# Swapping side chains on a nanobody against an HK97 gp10 family phage protein

Our target is an HK97 gp10 family phage protein from Enterococcus: MKVSLGYKGVDELLKHLEEAVTLRDVQMVVKTNGAELTKRMQEKARFNGHWEGDVFVHPTGFTRRSIRMWLLEGGFVAQVGPQSDYSPYLEYGTRFMSAQPFVGPAFNVQKAIFMKDMQRLFK

Our starting binder is this nanobody, numbered sequentially rather than by an antibody scheme: EVQLVESGGGVVQPGGSLRLSCVASRIDISGRIMAWYRQTPGNQRDWLATITYRGLTEYADSVKGRFTVSRDNAKNTVYLQMNSLRPEDTALYYCRDNIDGYWGQGTLVTVSS

A model of the two together, with the target as the first chain:
Amino acid sequence: MKVSLGYKGVDELLKHLEEAVTLRDVQMVVKTNGAELTKRMQEKARFNGHWEGDVFVHPTGFTRRSIRMWLLEGGFVAQVGPQSDYSPYLEYGTRFMSAQPFVGPAFNVQKAIFMKDMQRLFK
Amino acid sequence: EVQLVESGGGVVQPGGSLRLSCVASRIDISGRIMAWYRQTPGNQRDWLATITYRGLTEYADSVKGRFTVSRDNAKNTVYLQMNSLRPEDTALYYCRDNIDGYWGQGTLVTVSS
Repeated sequence: MKVSLGYKGVDELLKHLEEAVTLRDVQMVVKTNGAELTKRMQEKARFNGHWEGDVFVHPTGFTRRSIRMWLLEGGFVAQVGPQSDYSPYLEYGTRFMSAQPFVGPAFNVQKAIFMKDMQRLFK
Repeated sequence: EVQLVESGGGVVQPGGSLRLSCVASRIDISGRIMAWYRQTPGNQRDWLATITYRGLTEYADSVKGRFTVSRDNAKNTVYLQMNSLRPEDTALYYCRDNIDGYWGQGTLVTVSS
């Protein structure tokens, strides 16, 4: 379960950049937002870890530590997400467990920030 | 008119340190991506370091670990701390605003015995 910020297709991106802005500037904005998204997702991965019945609840430390960032497309895309097999159950819940979302809420906040950052770079 | 004014250049021995300053006027750097470049005679300006408005930094391999870029938005100033200087660091050093493409006039750094 992973989310992404950035751009595929550098040629199309170049059409929209202010003339003085470098591709390195875009890569740095993407990397900054990816790192912030990672931290925001880790902070939201605070699970209290108890359920009724026999539903297993993963410790917050395991899922939190599994959250990683990847820079793709030459650094123009940041992909972030947990590596835990239990992450979908935490995000969406189950028949026996209430949802404790962390990926979607972190992404929604960071996406808005990313869009504002890119507006600073666009014509 | 917008001005970027570099200072802090001078003559220093190999292994020495210098701190360059870039003071901006008639432009607020707090929302800007700022960079340092250097130039030797007859060559293009070489990128050294970039700092974003949220403080992320990147460095050219040739200076990574020796140079540190920082910003003080309250003083409208960007700094370049240069440590472990080498003769090949001898150049004219420029500050740049990467959003609008403003350049400073440069400050000369000479590293020699």

Every structure and every effect on binding here is computed, not measured.

## R54->H

Applied to this binder, R54->H is predicted to be very detrimental to binding. The arginine, in CDR2, lies against target T32 and E36 and forms salt bridges with target E36 and D117. With histidine, the mutant has no reliable predicted placement on the target. Histidine is shorter and mostly uncharged, so it probably cannot bridge those acids. We keep the starting design.

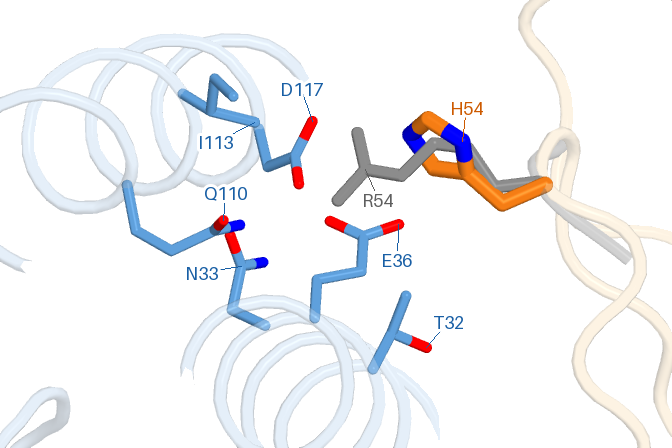
R54->H laid onto the earlier pose, with the old side chain gray, the new one orange, and target residues, including T32, E36 and D117, blue. Each close-up shows one of several predicted models, with close polar atoms joined by dashes; the text follows the consensus of the predictions, so the two can differ.

## Y53->K, L56->M, E58->D and G101->S

Grafting Y53->K, L56->M, E58->D and G101->S onto the best design so far greatly loosens its predicted grip. Binder Y53 hydrogen-bonds to target D117 and rests against target R120, while binder L56 and E58 meet target M28 and K31. A lysine beside R120 might be repelled, but with four swaps and no trustworthy complex, we can't assign blame.

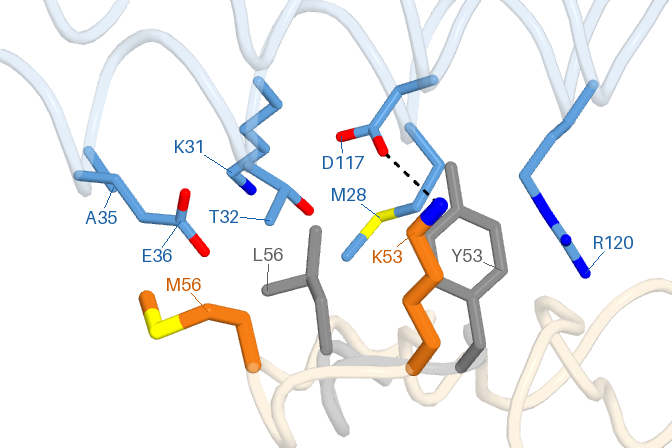
Y53->K and L56->M, with target M28, K31, D117 and R120.

## I33->M, R54->K, N98->F and I99->V

Together, I33->M, R54->K, N98->F and I99->V are expected to lower affinity sharply, and no convincing pose emerges. Notice how much acid is involved: binder I33 and N98 meet target D25, and binder R54 pairs with target E36 and D117. Lysine keeps the charge but lacks arginine's forked tip, and phenylalanine has no polar group, so either site could suffer.

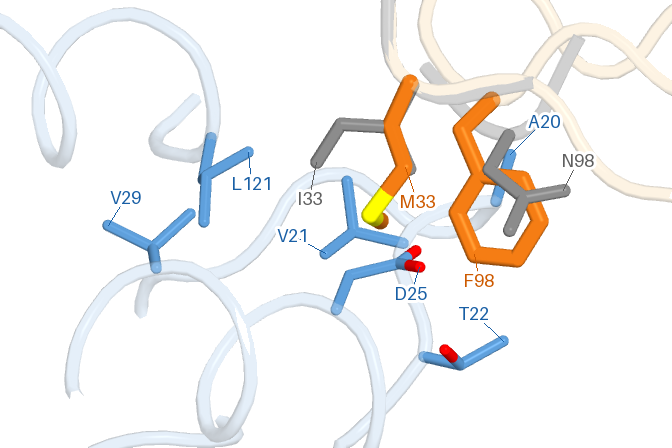
N98->F and I33->M laid onto the earlier pose, near target V21, D25 and V29.

## Y53->E, R54->Y, T57->Y and N98->L

With Y53->E, R54->Y, T57->Y and N98->L, the binder is predicted to fall far below the best design so far. Its placement is uncertain, so let's reason from the old contacts. Near target D117, we have removed a positive charge and added a negative one. That looks unfavorable, though losing the hydrogen bond from binder N98 to target D25 could matter too.

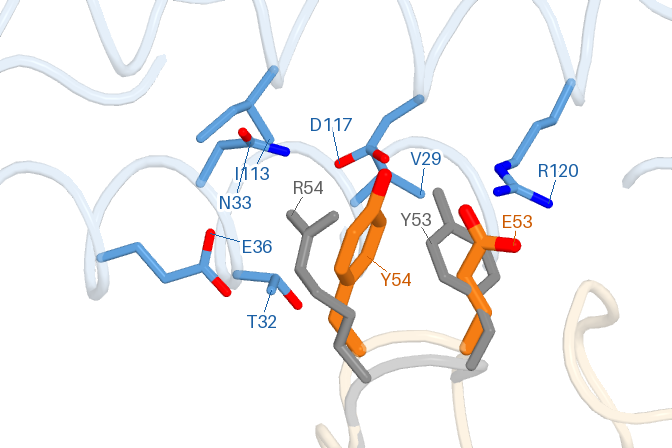
R54->Y and Y53->E laid onto the earlier pose, near target E36, D117 and R120.

## I99->F

Next to the best design so far, the I99->F mutant is predicted to bind much worse. This CDR3 isoleucine only grazes target E18, A20, V21, R120 and L121, yet the mutant has no settled pose. Perhaps the ring doesn't fit, but such light contacts don't explain the loss.

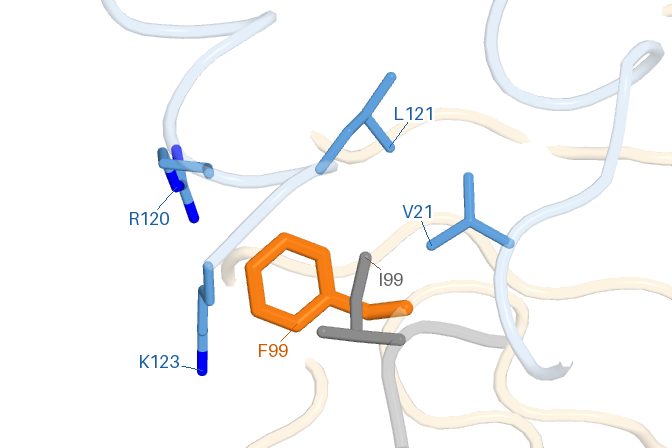
I99->F, with target V21, R120, L121 and K123.

## T50->V

T50->V is predicted to do serious harm to binding. Binder T50, in CDR2, sits against target M28, and valine is nearly the same shape, with a methyl replacing the hydroxyl. Even so, we get no dependable complex. The hydroxyl may matter, although the contact with methionine doesn't tell us why.

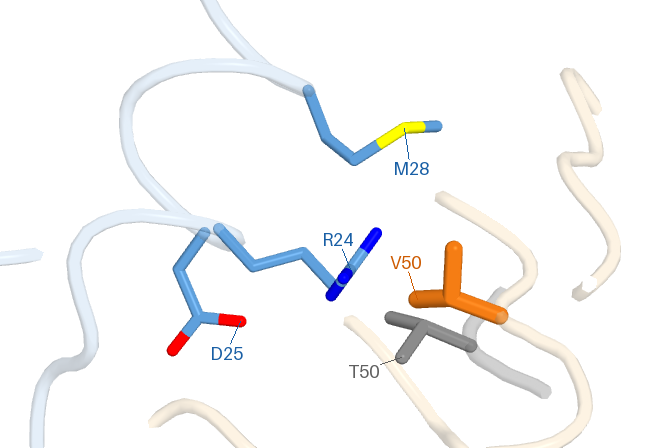
T50->V, with target R24, D25 and M28.

## N98->F

Putting N98->F alone into the best design so far greatly weakens its computed hold. In CDR3, N98 makes a backbone-to-backbone hydrogen bond with target V21 and also hydrogen-bonds to target D25. The mutant can't be placed with confidence, plausibly because a bulky nonpolar ring is a poor neighbor for that carboxylate.

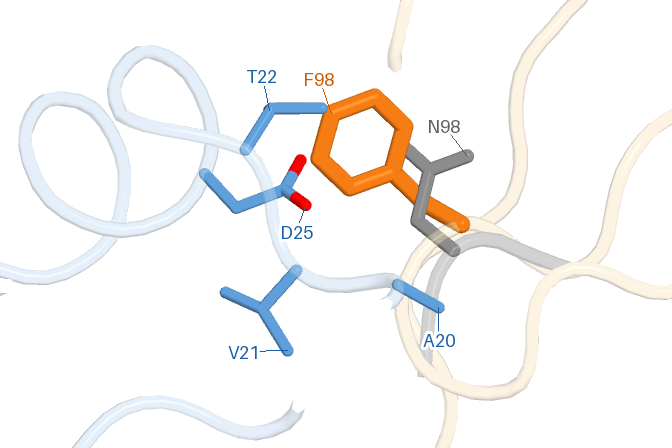
N98->F laid onto the earlier pose, near target A20, V21, T22 and D25.

## R96->Y

R96->Y in the binder is expected to reduce affinity steeply. This CDR3 arginine hydrogen-bonds to the backbone of target A20. A rigid tyrosine may miss that bond or disturb the loop, but we have no reliable pose to check. The starting design is still the best so far.

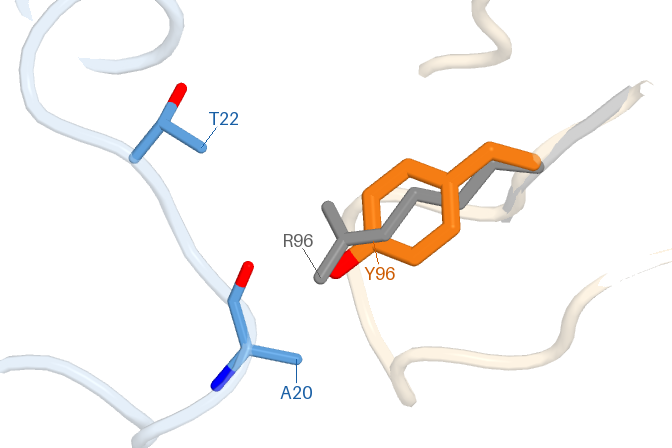
R96->Y laid onto the earlier pose, near target A20 and T22.

## T52->N, T57->D, E58->D and N98->H

With T52->N, T57->D, E58->D and N98->H, the binder is predicted to rank above the best design so far. Binder position 52 trades contact with target M28 for a hydrogen bond to target T32. The shorter acid at 58 stays against M28 but switches its salt bridge from target K31 to R24.

Binder H98 preserves asparagine's bonds to target V21 and D25, and position 57 remains peripheral. Elsewhere, binder R96 loses its bond to target A20. The new polar pairings may account for the gain, but no swap is isolated. We carry all four forward.

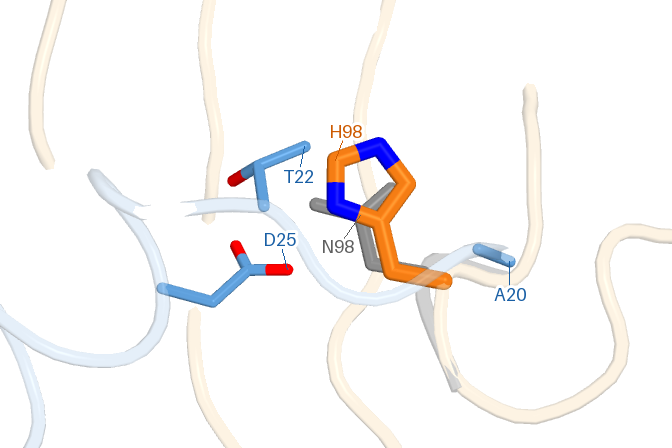
N98->H, with target A20, T22 and D25.

## N52->T, Y53->F, D58->E and H98->T

Beside our updated design, the mutant with N52->T, Y53->F, D58->E and H98->T is modelled as a far poorer binder, with no clear pose. Two swaps revert the residues that have just paired with target T32 and R24, and threonine at 98 may be too short to reach target D25. We can't separate those effects from removing the hydroxyl at 53.

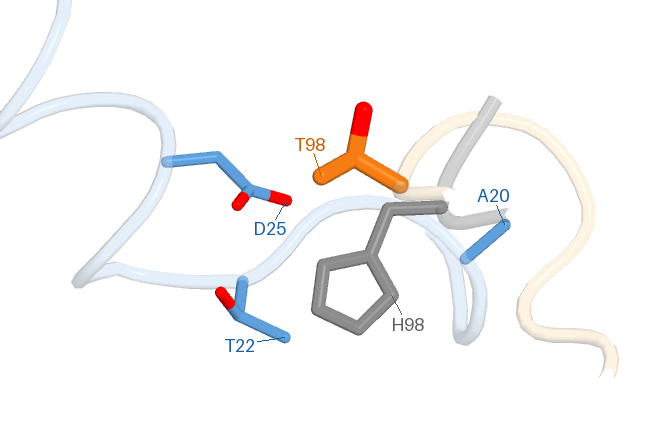
H98->T, with target A20, T22 and D25.

## R54->H on the updated binder

Applied to this newer binder, R54->H is predicted to be highly detrimental. This time we have a pose to inspect, and it has shifted. Histidine hydrogen-bonds to target E36, but the salt bridges to E36 and D117 are gone. Binder I33 and L56 also lose their packing, and a new bridge from binder D58 to target K31 apparently can't compensate. Again, arginine's charge and reach seem important.

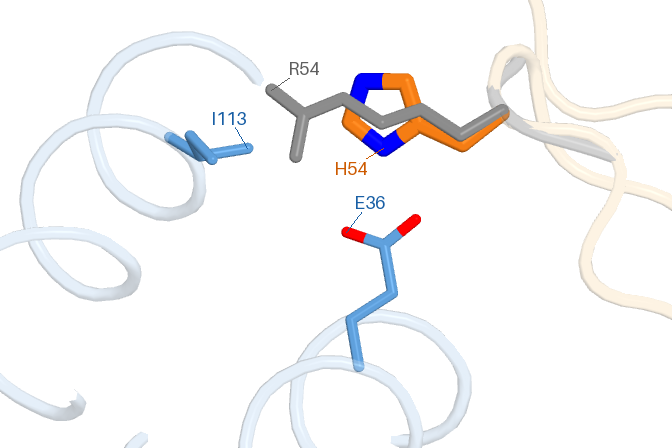
R54->H near target E36 and I113, with the old binder laid onto the new pose.

## D100->S

Grafting D100->S onto the best design so far loosens its predicted grip severely, leaving its placement in doubt. This CDR3 aspartate only brushes target A20, so the contacts offer no explanation. It might help hold the loop in shape.

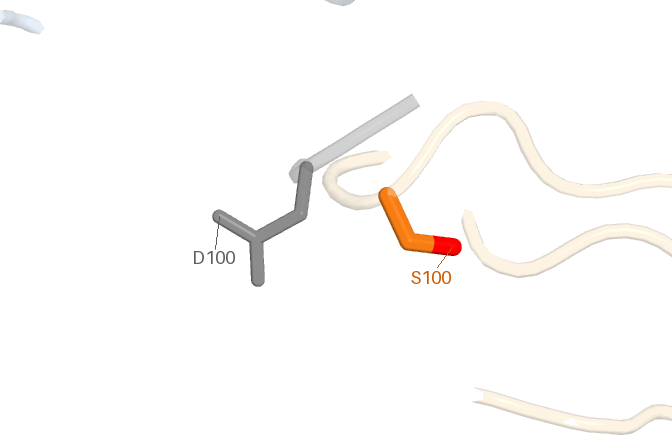
D100->S, with no target residue close enough to draw.

## H98->R

H98->R is expected to lower affinity by a wide margin. You might think arginine would suit target D25, yet no credible complex results. Histidine already bonds to D25 while its backbone pairs with target V21. I suspect a long side chain can't fit without disturbing that arrangement.

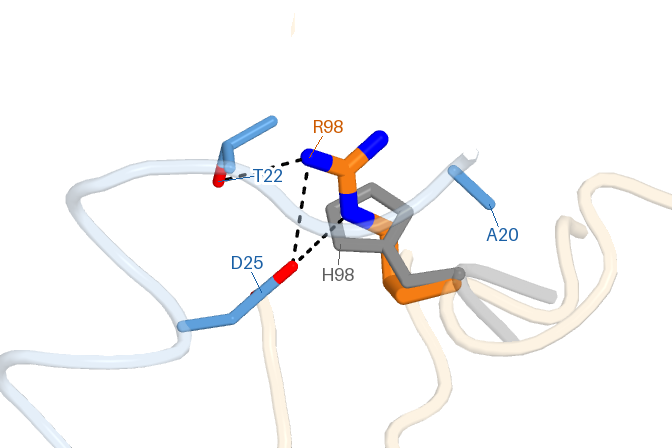
H98->R, with target A20, T22 and D25.

## G31->E, I33->R, N52->Y and H98->L

With G31->E, I33->R, N52->Y and H98->L, predicted binding drops far below that of the best design so far. The pose shifts, and the new contacts look attractive. In CDR1, E31 forms a salt bridge with target R120, and R33 with target D25. Binder Y52 also bonds to D25 and lies against target M28 and L121.

But look at what goes. Binder position 98 loses its bonds to target V21 and D25, position 52 gives up target T32, and binder T50 and R54 lose packing. The gains seem not to repay those losses.

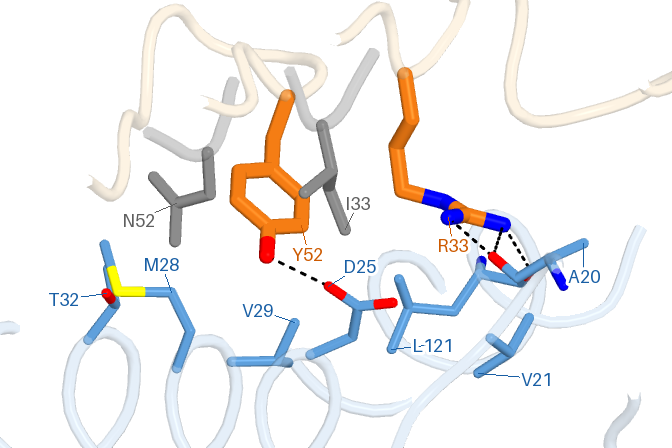
N52->Y and I33->R, with target A20, D25, M28, T32 and L121.

## I33->V, D57->M, D97->G and I99->R

Compared with the best design so far, the mutant with I33->V, D57->M, D97->G and I99->R is predicted to bind far worse, and its pose is unresolved. Of these binder residues, only I33 has a substantial contact, with target D25. Glycine could slacken CDR3, or arginine at 99 could repel target R120, but both are guesses.

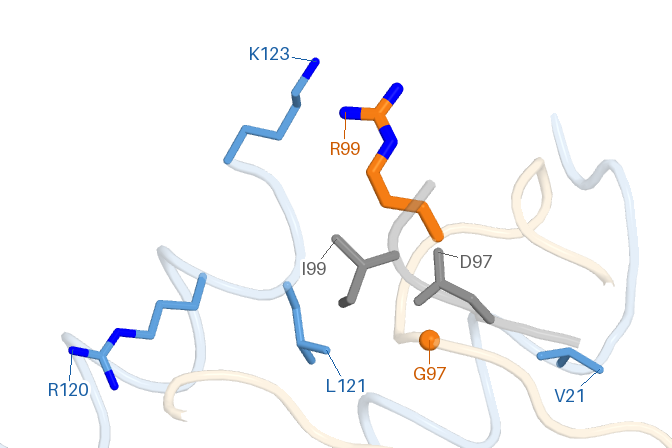
I99->R and D97->G, with target V21, R120, L121 and K123.

## Y53->F

On its own, Y53->F is predicted to be beneficial for binding. By now, binder Y53 no longer hydrogen-bonds to target D117 and simply nestles against target V29, D117 and R120. Phenylalanine keeps those contacts, perhaps sparing the cost of partly burying an unpaired hydroxyl. Binder R54 loses its packing against target E36 but keeps the salt bridge. We carry this swap forward, and note that its earlier appearance in a losing combination was a poor guide to its worth.

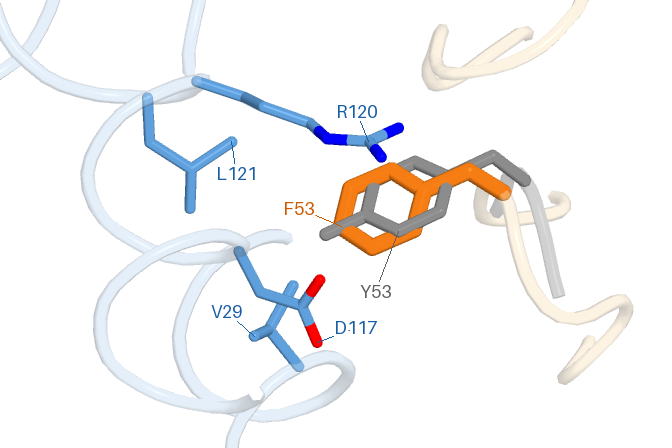
Y53->F, with target V29, D117, R120 and L121.

## G31->D, F53->D, L56->I and I99->F

Adding G31->D, F53->D, L56->I and I99->F to the best design so far greatly weakens its predicted hold, and we get no firm pose. Aspartate at 53 removes the ring and would put an acid beside target D117. However, I99->F was predicted to be damaging by itself in the starting design, so we have more than one suspect.

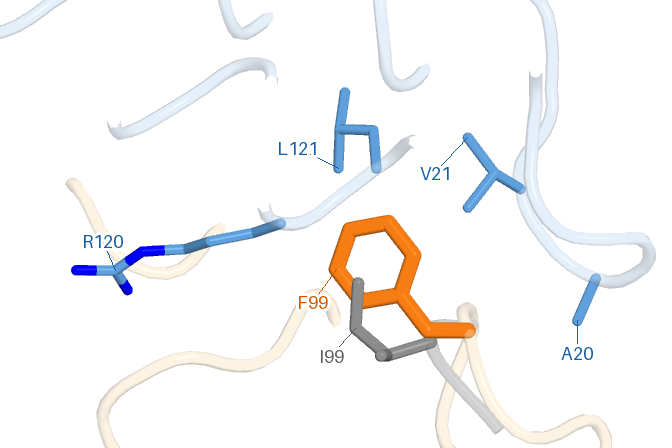
I99->F laid onto the earlier pose, near target A20, V21, R120 and L121.

## T50->H, N52->P, L56->K and D58->N

T50->H, N52->P, L56->K and D58->N, all in CDR2, are expected to cut affinity heavily. Histidine gains a hydrogen bond to target D25. Against that, proline loses the bond to target T32, lysine scarcely reaches target M28, and the neutral asparagine gives up the salt bridge with target R24. Together, these losses probably outweigh the gain.

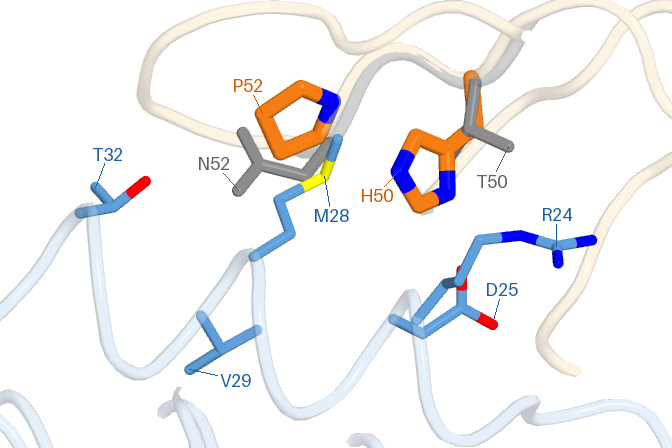
T50->H and N52->P, with target R24, D25, M28 and T32.

## D58->R

Next to the best design so far, the D58->R mutant is predicted to bind much worse. The salt bridge with target R24 becomes a close meeting of positive charges, so repulsion is the likely cause. The effects spread, too: framework residue W47 of the binder leaves target R24, and binder G31 loses its backbone hydrogen bond to target R120.

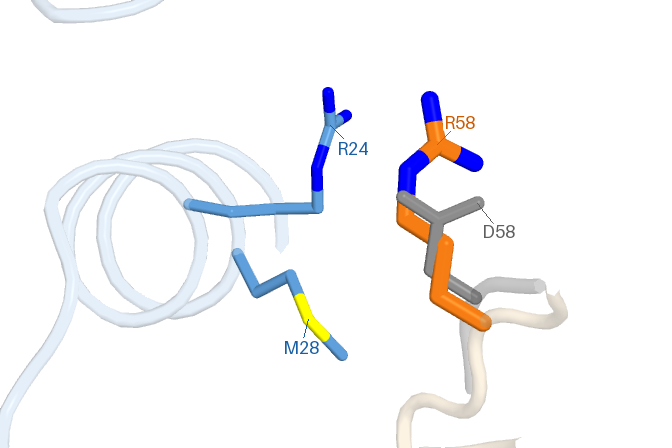
D58->R, with target R24 and M28.

## What this target wants from a binder

Our best design overall carries T52->N, Y53->F, T57->D, E58->D and N98->H. Its interface is confidently modelled, and it is predicted to bind far better than the start.

Here is its sequence: EVQLVESGGGVVQPGGSLRLSCVASRIDISGRIMAWYRQTPGNQRDWLATINFRGLDDYADSVKGRFTVSRDNAKNTVYLQMNSLRPEDTALYYCRDHIDGYWGQGTLVTVSS

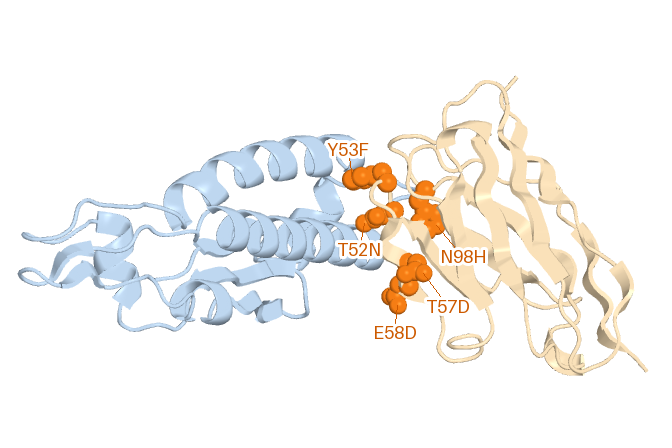
The whole final complex, with the target pale blue, the binder pale orange, and side chains that differ from the start as orange spheres.

So what do the predictions favor? Mostly, a CDR2 matched to the target's helices. They favor arginine at binder position 54, spanning target E36 and D117, and phenylalanine at 53, against target V29, D117 and R120. Binder T50 and L56 flank target M28. Aspartate at 58 faces target R24 and asparagine at 52 bonds to target T32, although those swaps arrive only as part of a group.

In CDR3, they favor a moderately sized hydrogen-bonding residue at 98, asparagine or histidine, which meets target D25 while its backbone pairs with target V21. Binder G31, I33 and W47 complete the interface.

They argue against histidine at 54, a positive charge at 58, and phenylalanine or arginine at 98. They also warn us about T50->V, R96->Y, I99->F and D100->S, each very costly alone. On this target, even a conservative swap or a change at a lightly contacting position can carry a large predicted penalty.